The starting design is a 72-residue minibinder, two helices joined by a loop, that lies against phosphoglycerate mutase from Nostocales.

Target sequence: MYFKLEKSTGTRVILLRHGESTFNALGLYQGSSDESVLTAIGRRDARITGKFLQKIAFDAAYISSLKRARETAKEIFAVMAVQPREILISDKLRENDLPIWQGLAFAYVRATFPEAYQVWKQRPHEFYIQIDGETKFYPALDLYQRVQEFWQEVLPKHLGQTLLVIAHGGTNRALISTALGISPAFYHCWQQSNCGISVLNFADGSLGSAKLEAMNLNHHLSWEREGRRRVFKRKVSQRFTLRGAEV

Starting binder: MSDATLKAIEQLIKAEERIKALEKQLKKAEKSPYKNNKFKKERIKALKEQIKEEKKEIEKAIKKLKKKLKKR

Here is the predicted structure of the unmutated complex.
Amino acid sequence: MYFKLEKSTGTRVILLRHGESTFNALGLYQGSSDESVLTAIGRRDARITGKFLQKIAFDAAYISSLKRARETAKEIFAVMAVQPREILISDKLRENDLPIWQGLAFAYVRATFPEAYQVWKQRPHEFYIQIDGETKFYPALDLYQRVQEFWQEVLPKHLGQTLLVIAHGGTNRALISTALGISPAFYHCWQQSNCGISVLNFADGSLGSAKLEAMNLNHHLSWEREGRRRVFKRKVSQRFTLRGAEV
Amino acid sequence: MSDATLKAIEQLIKAEERIKALEKQLKKAEKSPYKNNKFKKERIKALKEQIKEEKKEIEKAIKKLKKKLKKR
Repeated sequence: MYFKLEKSTGTRVILLRHGESTFNALGLYQGSSDESVLTAIGRRDARITGKFLQKIAFDAAYISSLKRARETAKEIFAVMAVQPREILISDKLRENDLPIWQGLAFAYVRATFPEAYQVWKQRPHEFYIQIDGETKFYPALDLYQRVQEFWQEVLPKHLGQTLLVIAHGGTNRALISTALGISPAFYHCWQQSNCGISVLNFADGSLGSAKLEAMNLNHHLSWEREGRRRVFKRKVSQRFTLRGAEV
Repeated sequence: MSDATLKAIEQLIKAEERIKALEKQLKKAEKSPYKNNKFKKERIKALKEQIKEEKKEIEKAIKKLKKKLKKR
């Protein structure tokens, strides 16, 4: 099964969220941490996604500098029939930076810091962190600024071309939102699964001409989700005698 | 093995993996060259508290598993 891209004269951008990471599997905030790496499932899903995309002749691929995105790209390119003509790393594609919550569980943060959590979820553009002194860092606004700069740098170089972008859940939300002129107040309204695919088309190549043609395509992974359950049940059964016997 | 027992073992394994990740984060936070400020103290406190909560959840899960296994 191959992804089939409709013919277009516009600039087409395929947005991919990296494969499952260890922090995804554990329900932990990741942010800019490179301790979160692909799981075995994440690497397998990336290879399946690479096969799904393999007939697209990408003119360029832009990859977040974080390890989980680079590992996803490595697995994808290992199985693609045609390599992208250019492969570039961009720091502007890094995930939103949440240094206070990095490594903490979502459930713990929600239960322990309900007021801050509510600001992050409902008014993300107002959420800030003071790391030293009184200087405020706003993760959502920082992310939106970085991805606007990304669009401004990249789109003029690729008129009428087809691009692959491999980044993160938060980054892809910001990329879609800035392309469509949607306020950072709605940052949490978009979702994309690990190895999910979204498609933007810039009809005349300019930022103002964007259309969202597809959001969170992930059916290429459907029978692999069932396979993941079988692998997990086997792994748990192998560990049952070790844990049960240690009473 | 029942699905309920498999889920309990799954939660136990995930709690242990979360503790490993949290301990790495705590070690980095404690070694920071930054002076003790409000941010550093709050982050270290949050990491220690979640580790403590995860350890309590492991103890509860082990106790429940022992009861389920005794029924056989």

The binder's first helix runs past target residues Phe23, Leu26, Leu28 and Glu35. Its loop and second helix meet the target's stretch from Pro99 to Tyr108, with the loop also reaching target Ile129 and Ile131. Both ends of the binder rest near target Phe240. All structures and binding effects described here are predicted by computation, and none is measured.

Each round mutates the best binder so far, called the reference, and compares the variant with it.

Round 1. Which is predicted to bind more strongly, the starting design or a variant with proline in place of Arg18?

Prediction: The starting design, by a wide margin. Arg18 in the first helix rests against target Leu26 and Leu28, whereas the variant cannot be placed reliably on the target. Proline lacks the backbone NH that a helix uses for hydrogen bonding, so it probably distorts the helix as well as removing a long side chain.

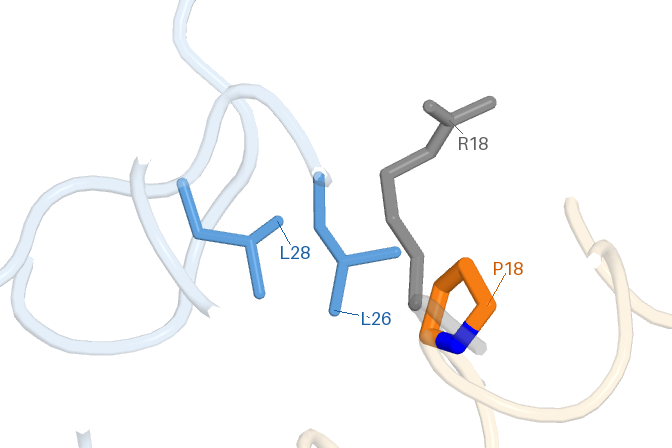
Proline in place of Arg18 near target Leu26 and Leu28, with the old side chain gray, the new one orange and target residues blue. These views use one predicted model apiece and draw its polar contacts as dashes; only those that persist from model to model count as bonds in the text.

Round 2. What happens to binding with asparagine in place of Ala21, isoleucine in place of Leu22, glutamate in place of Arg43 and aspartate in place of Glu53?

Prediction: Modelled binding is severely impaired, and no dependable bound arrangement emerges. In the reference, Ala21, Leu22 and Glu53 touch target Phe23, Leu104 and Tyr108 respectively, while Arg43 hydrogen-bonds to the target backbone at Pro99, Ile100 and Gln102. Glutamate cannot donate such bonds, which makes it a suspect, though any of the four mutations may contribute.

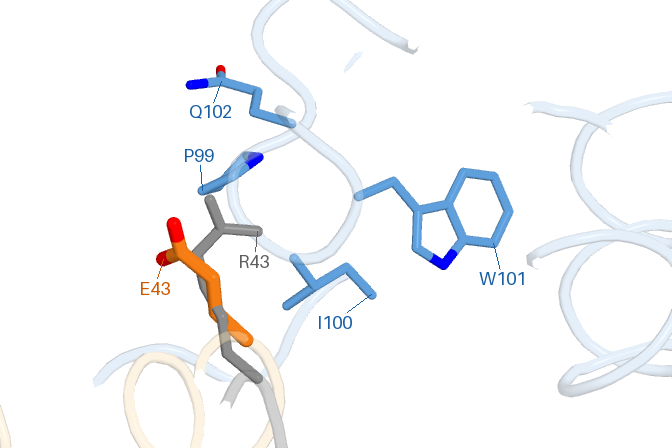
Glutamate in place of Arg43, beside target Pro99, Ile100, Trp101 and Gln102.

Round 3. Is the binder expected to be stronger with aspartate in place of Arg18, asparagine in place of Ala21, glutamine in place of Arg43 and glycine in place of Ile58?

Prediction: No, far weaker, with its position on the target uncertain. Both contacting arginines give way to shorter residues, and the alanine against target Phe23 becomes polar. Ile58 has no lasting target contact, but glycine there could loosen the second helix. These effects cannot be separated.

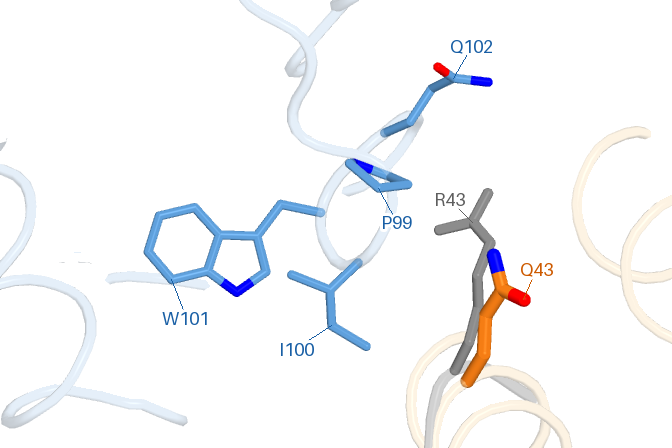
Glutamine in place of Arg43, overlaid on the reference pose near target Pro99 to Gln102.

Round 4. Which is modelled as holding the target more tightly, the reference or a variant with glutamine in place of Leu22?

Prediction: The variant appears stronger and becomes the reference. Leu22, in the first helix, lies against target Leu104; glutamine instead hydrogen-bonds to the backbone of target Gly103. Binder Gln25 also settles against target Gln102, while binder Phe39 leaves target Ile129. The likely lesson is that exposed loop backbone offers an amide a polar partner that leucine cannot use.

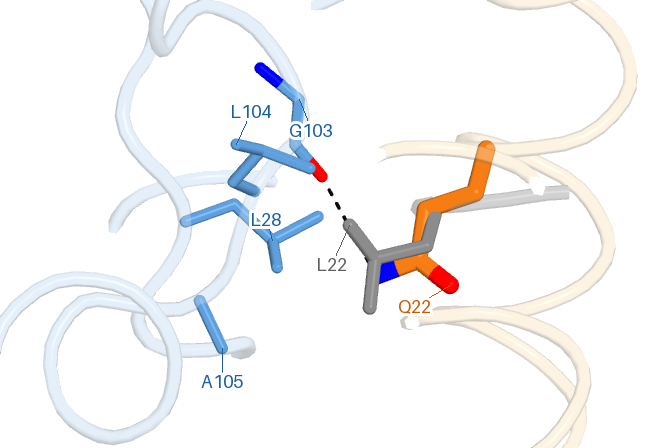
Glutamine in place of Leu22, among target Leu28, Gly103, Leu104 and Ala105.

Round 5. How does computed binding respond to leucine in place of Ile62?

Prediction: It is essentially unchanged, and the reference stays. Neither side chain makes a persistent target contact from this second-helix position, and the two are alike in size and hydrophobicity.

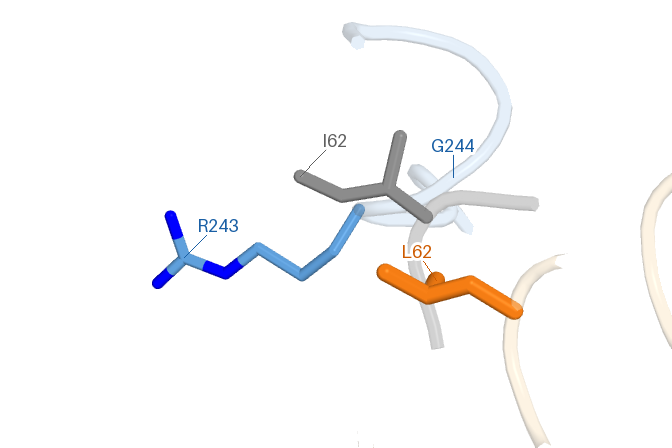
Leucine in place of Ile62, with target Arg243 and Gly244.

Round 6. Is phenylalanine in place of Ile13 predicted to make a stronger binder?

Prediction: No, an equivalent one, so isoleucine stays. In the current reference this first-helix position has no regular target partner, and the larger ring finds none. Elsewhere, binder Lys28 gains a salt bridge to target Glu35, and binder Gln25 stops packing against target Gln102.

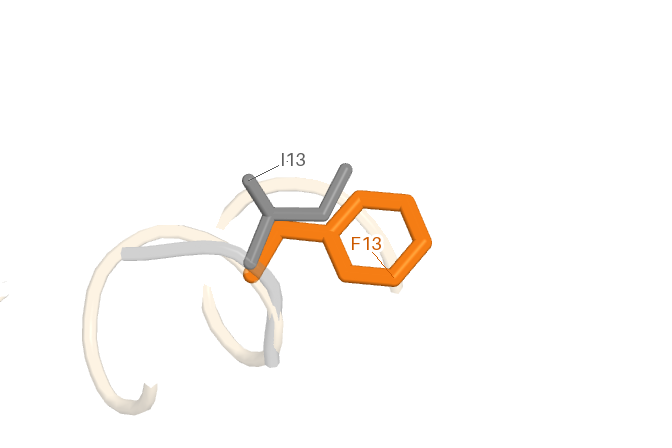
Phenylalanine in place of Ile13, with no target residue near enough to draw.

Round 7. How does isoleucine in place of Leu69 rank against the reference?

Prediction: They look equivalent, and the mutation is set aside. Leu69, late in the second helix, touches target Phe240 in the starting design, but here neither residue keeps hold of the target. The salt bridge from binder Lys28 to target Glu35 appears again without evident benefit.

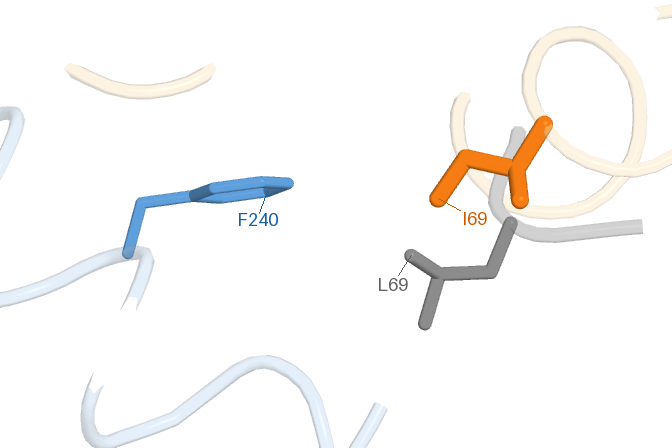
Isoleucine in place of Leu69, near target Phe240.

Round 8. What does isoleucine in place of Lys38 do to binding?

Prediction: It impairs modelled binding greatly. Neither loop residue contacts the target consistently, yet the binder shifts. Its Arg43 loses the hydrogen bond to target Ile100 and its Gln50 leaves target Leu104, although its Gln22, Gln25 and Phe39 pick up target Leu28, Phe23 and Ile129. A beta-branched residue may reshape the loop, but the local contacts do not explain the result.

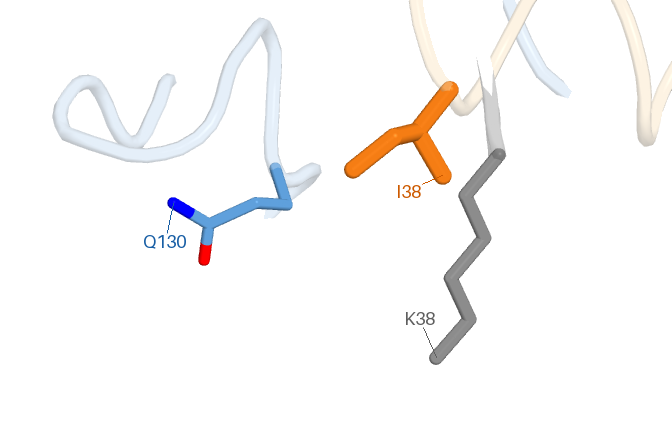
Isoleucine in place of Lys38, near target Gln130.

Round 9. Is a variant with phenylalanine in place of Gln50 expected to be stronger than the reference?

Prediction: No, much weaker. From the second helix, Gln50 nestles against target Leu104 and Tyr108 and hydrogen-bonds to the backbone of target Ala105. The ring touches Ala105 and Tyr108 but cannot make that bond, which plausibly leaves a backbone group covered and unpaired. Binder Gln25 and Phe39 also lose packing with target Gln102 and Ile131.

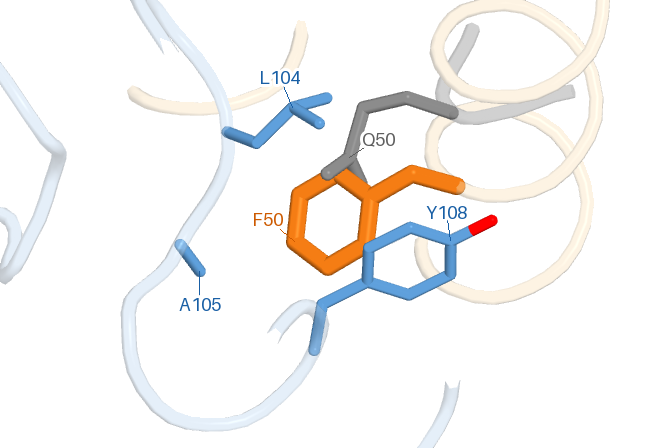
Phenylalanine in place of Gln50, beside target Leu104, Ala105 and Tyr108.

Round 10. Which is the stronger predicted binder, the reference or a variant with phenylalanine in place of Leu47?

Prediction: The reference is expected to bind more strongly. Leu47 in the second helix touches target Leu104, and the ring extends that contact to Gly103. Despite some gains elsewhere, binder Gln22 and Gln25 lose their hydrogen bonds to target Gly103 and Gln102. In this setting, the added bulk may displace useful polar neighbours.

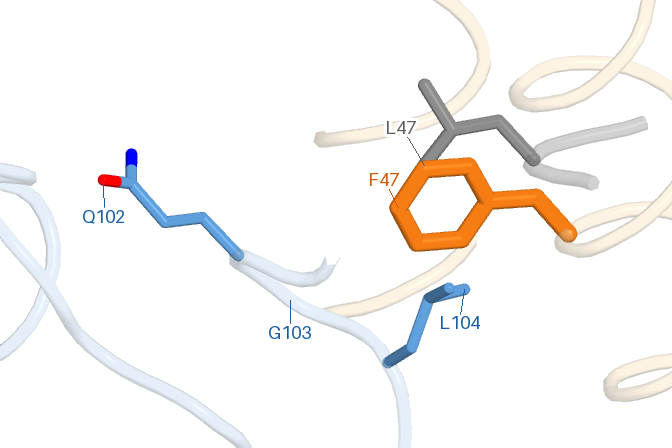
Phenylalanine in place of Leu47, beside target Gln102, Gly103 and Leu104.

Round 11. How does computed binding fare with glutamate in place of Arg43 alone?

Prediction: It is badly impaired, and no convincing complex forms. Arginine can donate hydrogen bonds to the backbone carbonyls of target Pro99, Ile100 and Gln102, whereas glutamate is shorter and offers those oxygens a negative charge. This mutation could by itself account for round 2.

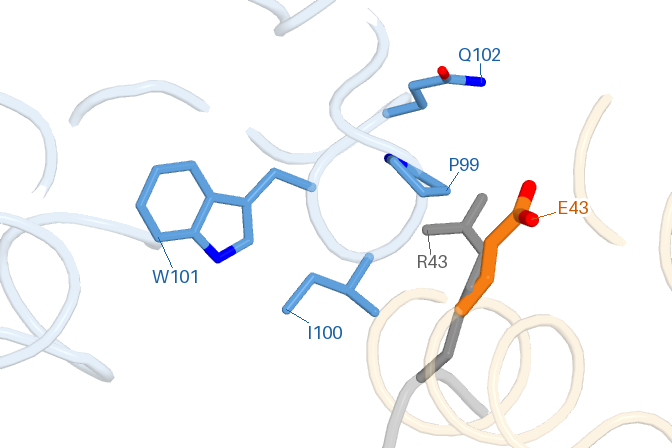
Glutamate in place of Arg43, with the target loop from Pro99 to Gln102.

Round 12. Does methionine in place of Lys7 strengthen modelled binding?

Prediction: No, the two are about equal, and lysine stays. Neither residue engages the target steadily from this early turn of the first helix, so the added hydrophobic surface apparently has nothing to cover.

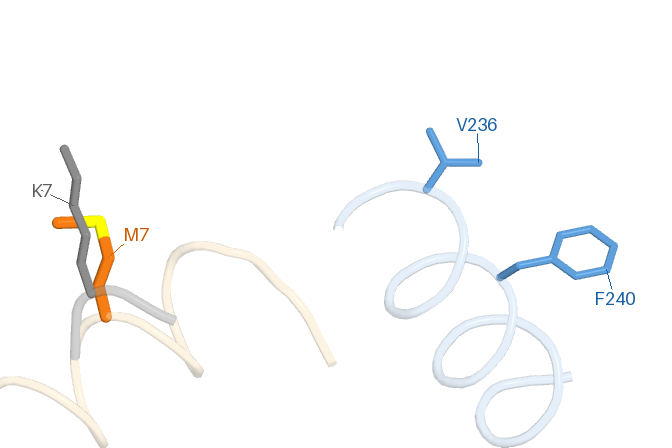
Methionine in place of Lys7, with target Val236 and Phe240.

Round 13. Which is predicted to bind more strongly, the reference or a variant with phenylalanine in place of Arg18, arginine in place of Lys24, lysine in place of Tyr34 and phenylalanine in place of Leu47?

Prediction: The variant appears stronger, and all four mutations join Gln22 in the new reference. Phe18 keeps target Leu28 and trades Leu26 for Ala105, a nonpolar pair that suits a ring. Arg24 forms a salt bridge with target Glu35, which lysine merely touches. In the loop, Lys34 gives up tyrosine's contact with target Ile131, while Phe47 in the second helix covers target Gly103 as well as Leu104.

The binder also shifts. Its Gln22 reaches target Leu28, and its Gln25 meets target Phe23 and switches a hydrogen bond from target Glu35 to the Gly103 backbone. Binder Glu17 and Ala21 leave target Leu26 and Phe23. No single mutation can take the credit. Phe47 is unfavourable alone in round 10, so it either fits the new pose better or is outweighed by its companions.

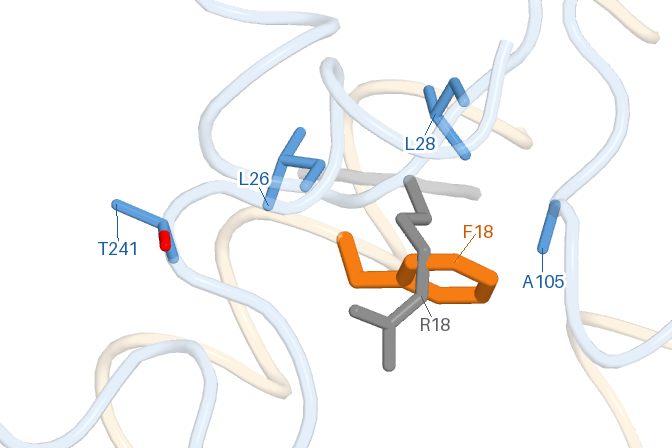
Phenylalanine in place of Arg18, with target Leu26, Leu28, Ala105 and Thr241.

Round 14. What is the effect of glutamine in place of Lys14, aspartate in place of Phe39, lysine in place of Glu42 and histidine in place of Phe47?

Prediction: Computed binding is heavily impaired, and the variant finds no clear seat. In the reference, Lys14 only grazes target Ala25 and Leu26, and Glu42 has no stable partner. Phe39, however, lies on target Pro99, Ile100 and Ile129, and Phe47 on target Gly103 and Leu104. Making these two positions polar is the likeliest cause, though neither change is isolated.

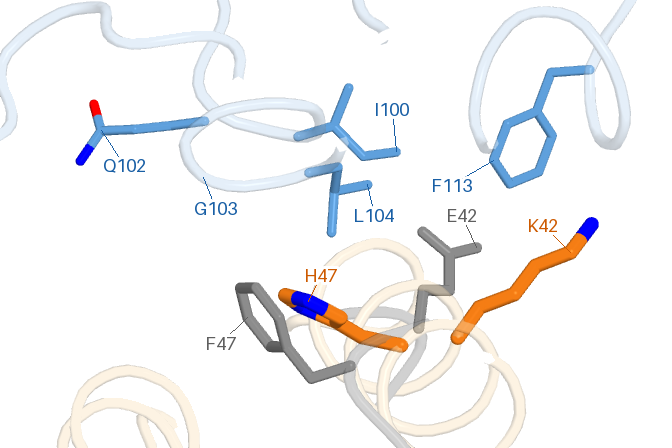
Histidine in place of Phe47 and lysine in place of Glu42, overlaid on the reference pose near target Ile100, Gln102, Gly103, Leu104 and Phe113.

Round 15. Is predicted binding stronger with aspartate in place of Leu6, glycine in place of Phe18, leucine in place of Arg43 and tryptophan in place of Gln50?

Prediction: No, far weaker, with no trustworthy placement. Leu6 has no consistent contact to lose, but glycine removes the ring against target Leu28 and Ala105. Leucine cannot supply Arg43's hydrogen bonds, and tryptophan may be too bulky to replace Gln50 at the target backbone. The blame could well be shared.

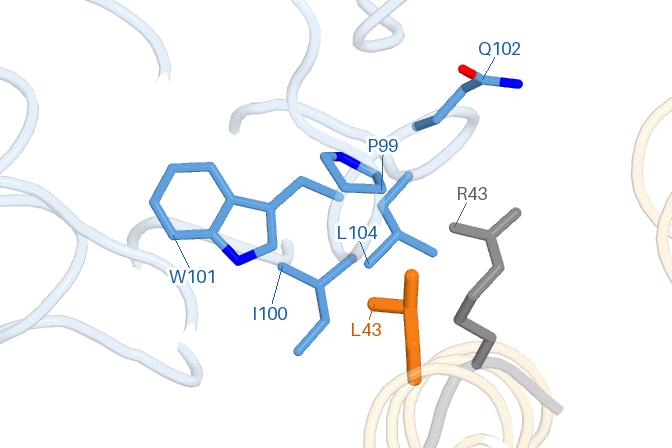
Leucine in place of Arg43, overlaid on the reference pose near target Pro99 to Gln102 and Leu104.

Round 16. How does the reference rank against a variant with glutamate in place of Lys7, methionine in place of Phe18, phenylalanine in place of Gln25 and valine in place of Phe39?

Prediction: The reference is expected to bind far more strongly, and the variant's pose is unresolved. Lys7 holds no target residue, but replacing Gln25 removes the amide that bonds to target Gly103. Methionine and valine may also cover the nonpolar patches less well than the rings they replace. Their individual costs remain unknown.

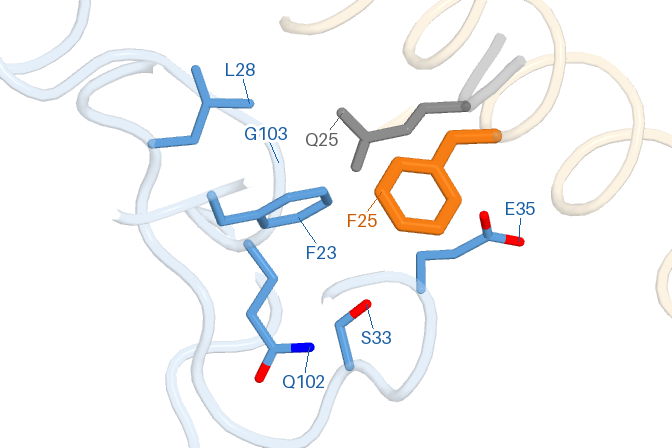
Phenylalanine in place of Gln25, near target Phe23, Leu28, Glu35, Gln102 and Gly103.

Round 17. What becomes of modelled binding with lysine in place of Phe18?

Prediction: It is sharply impaired. Lysine touches target Leu26 and Leu28, as the original arginine does, but misses Ala105. Binder Gln22 and Gln25 both lose their hydrogen bonds to target Gly103, with Gln25 turning to target Glu35, and binder Lys38 loses a contact with target Ile131. Phe18 therefore matters in this reference, perhaps because its packing holds the glutamines in register.

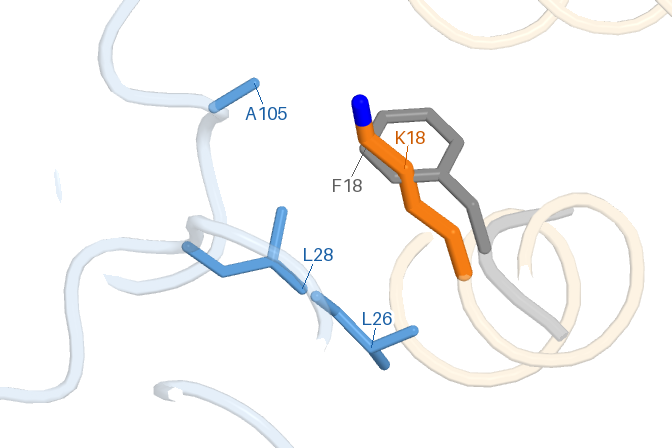
Lysine in place of Phe18, beside target Leu26, Leu28 and Ala105.

Round 18. Do valine in place of Gln25, valine in place of Phe39, leucine in place of Ala46 and tyrosine in place of Gln50 give a stronger predicted binder?

Prediction: No, a much weaker one that cannot be positioned with any certainty. The amides bonding to target Gly103 and Ala105 disappear, as does the loop's phenylalanine ring. Ala46 sits close against target Leu104 and Tyr108, where leucine may not fit. Any of these changes could be responsible.

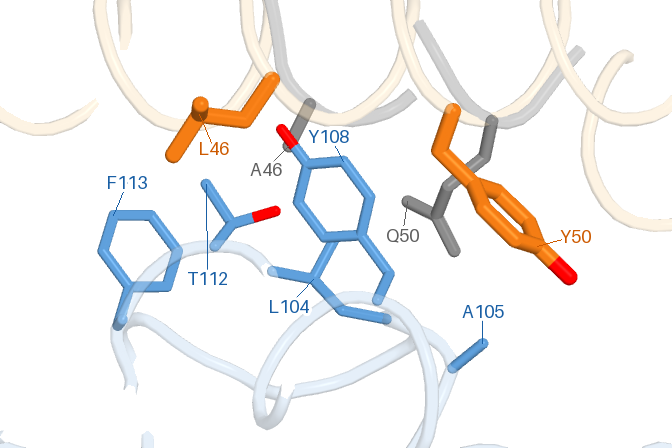
Tyrosine in place of Gln50 and leucine in place of Ala46, overlaid on the reference pose near target Leu104, Ala105, Tyr108, Thr112 and Phe113.

The best design overall is the reference from round 13, carrying Phe18, Gln22, Arg24, Lys34 and Phe47. It is predicted to bind far better than the starting design, and its interface is modelled with confidence.

Final binder: MSDATLKAIEQLIKAEEFIKAQERQLKKAEKSPKKNNKFKKERIKAFKEQIKEEKKEIEKAIKKLKKKLKKR

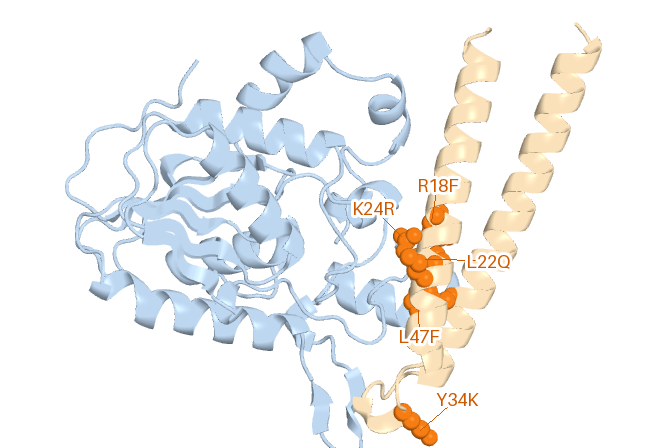
The final complex, with the target pale blue, the binder pale orange and side chains that differ from the start as orange spheres.

What, then, does this target want? The predictions favour polar side chains that pair with its exposed backbone from Pro99 to Ala105. Binder Arg43 serves target Pro99, Ile100 and Gln102, binder Gln22 and Gln25 serve target Gly103, and binder Gln50 serves target Ala105. Single mutations support the choices at positions 22, 43 and 50.

Around those bonds, the predictions favour nonpolar cover, most clearly binder Phe18 on target Leu28 and Ala105. With less direct support, they favour binder Phe39 on target Pro99, Ile100 and Ile129, and a small Ala46 against target Leu104 and Tyr108. Binder position 47 suits a hydrophobic residue, with phenylalanine succeeding only in combination. At the rim, binder Arg24 and Glu49 pair with target Glu35 and Tyr108, though neither is tested alone.

Mutations at binder positions 7, 13, 62 and 69 make little predicted difference. The predictions favour avoiding proline or lysine at 18, isoleucine at loop position 38, a negative charge at 43, and any added bulk that costs a hydrogen bond to the target's backbone.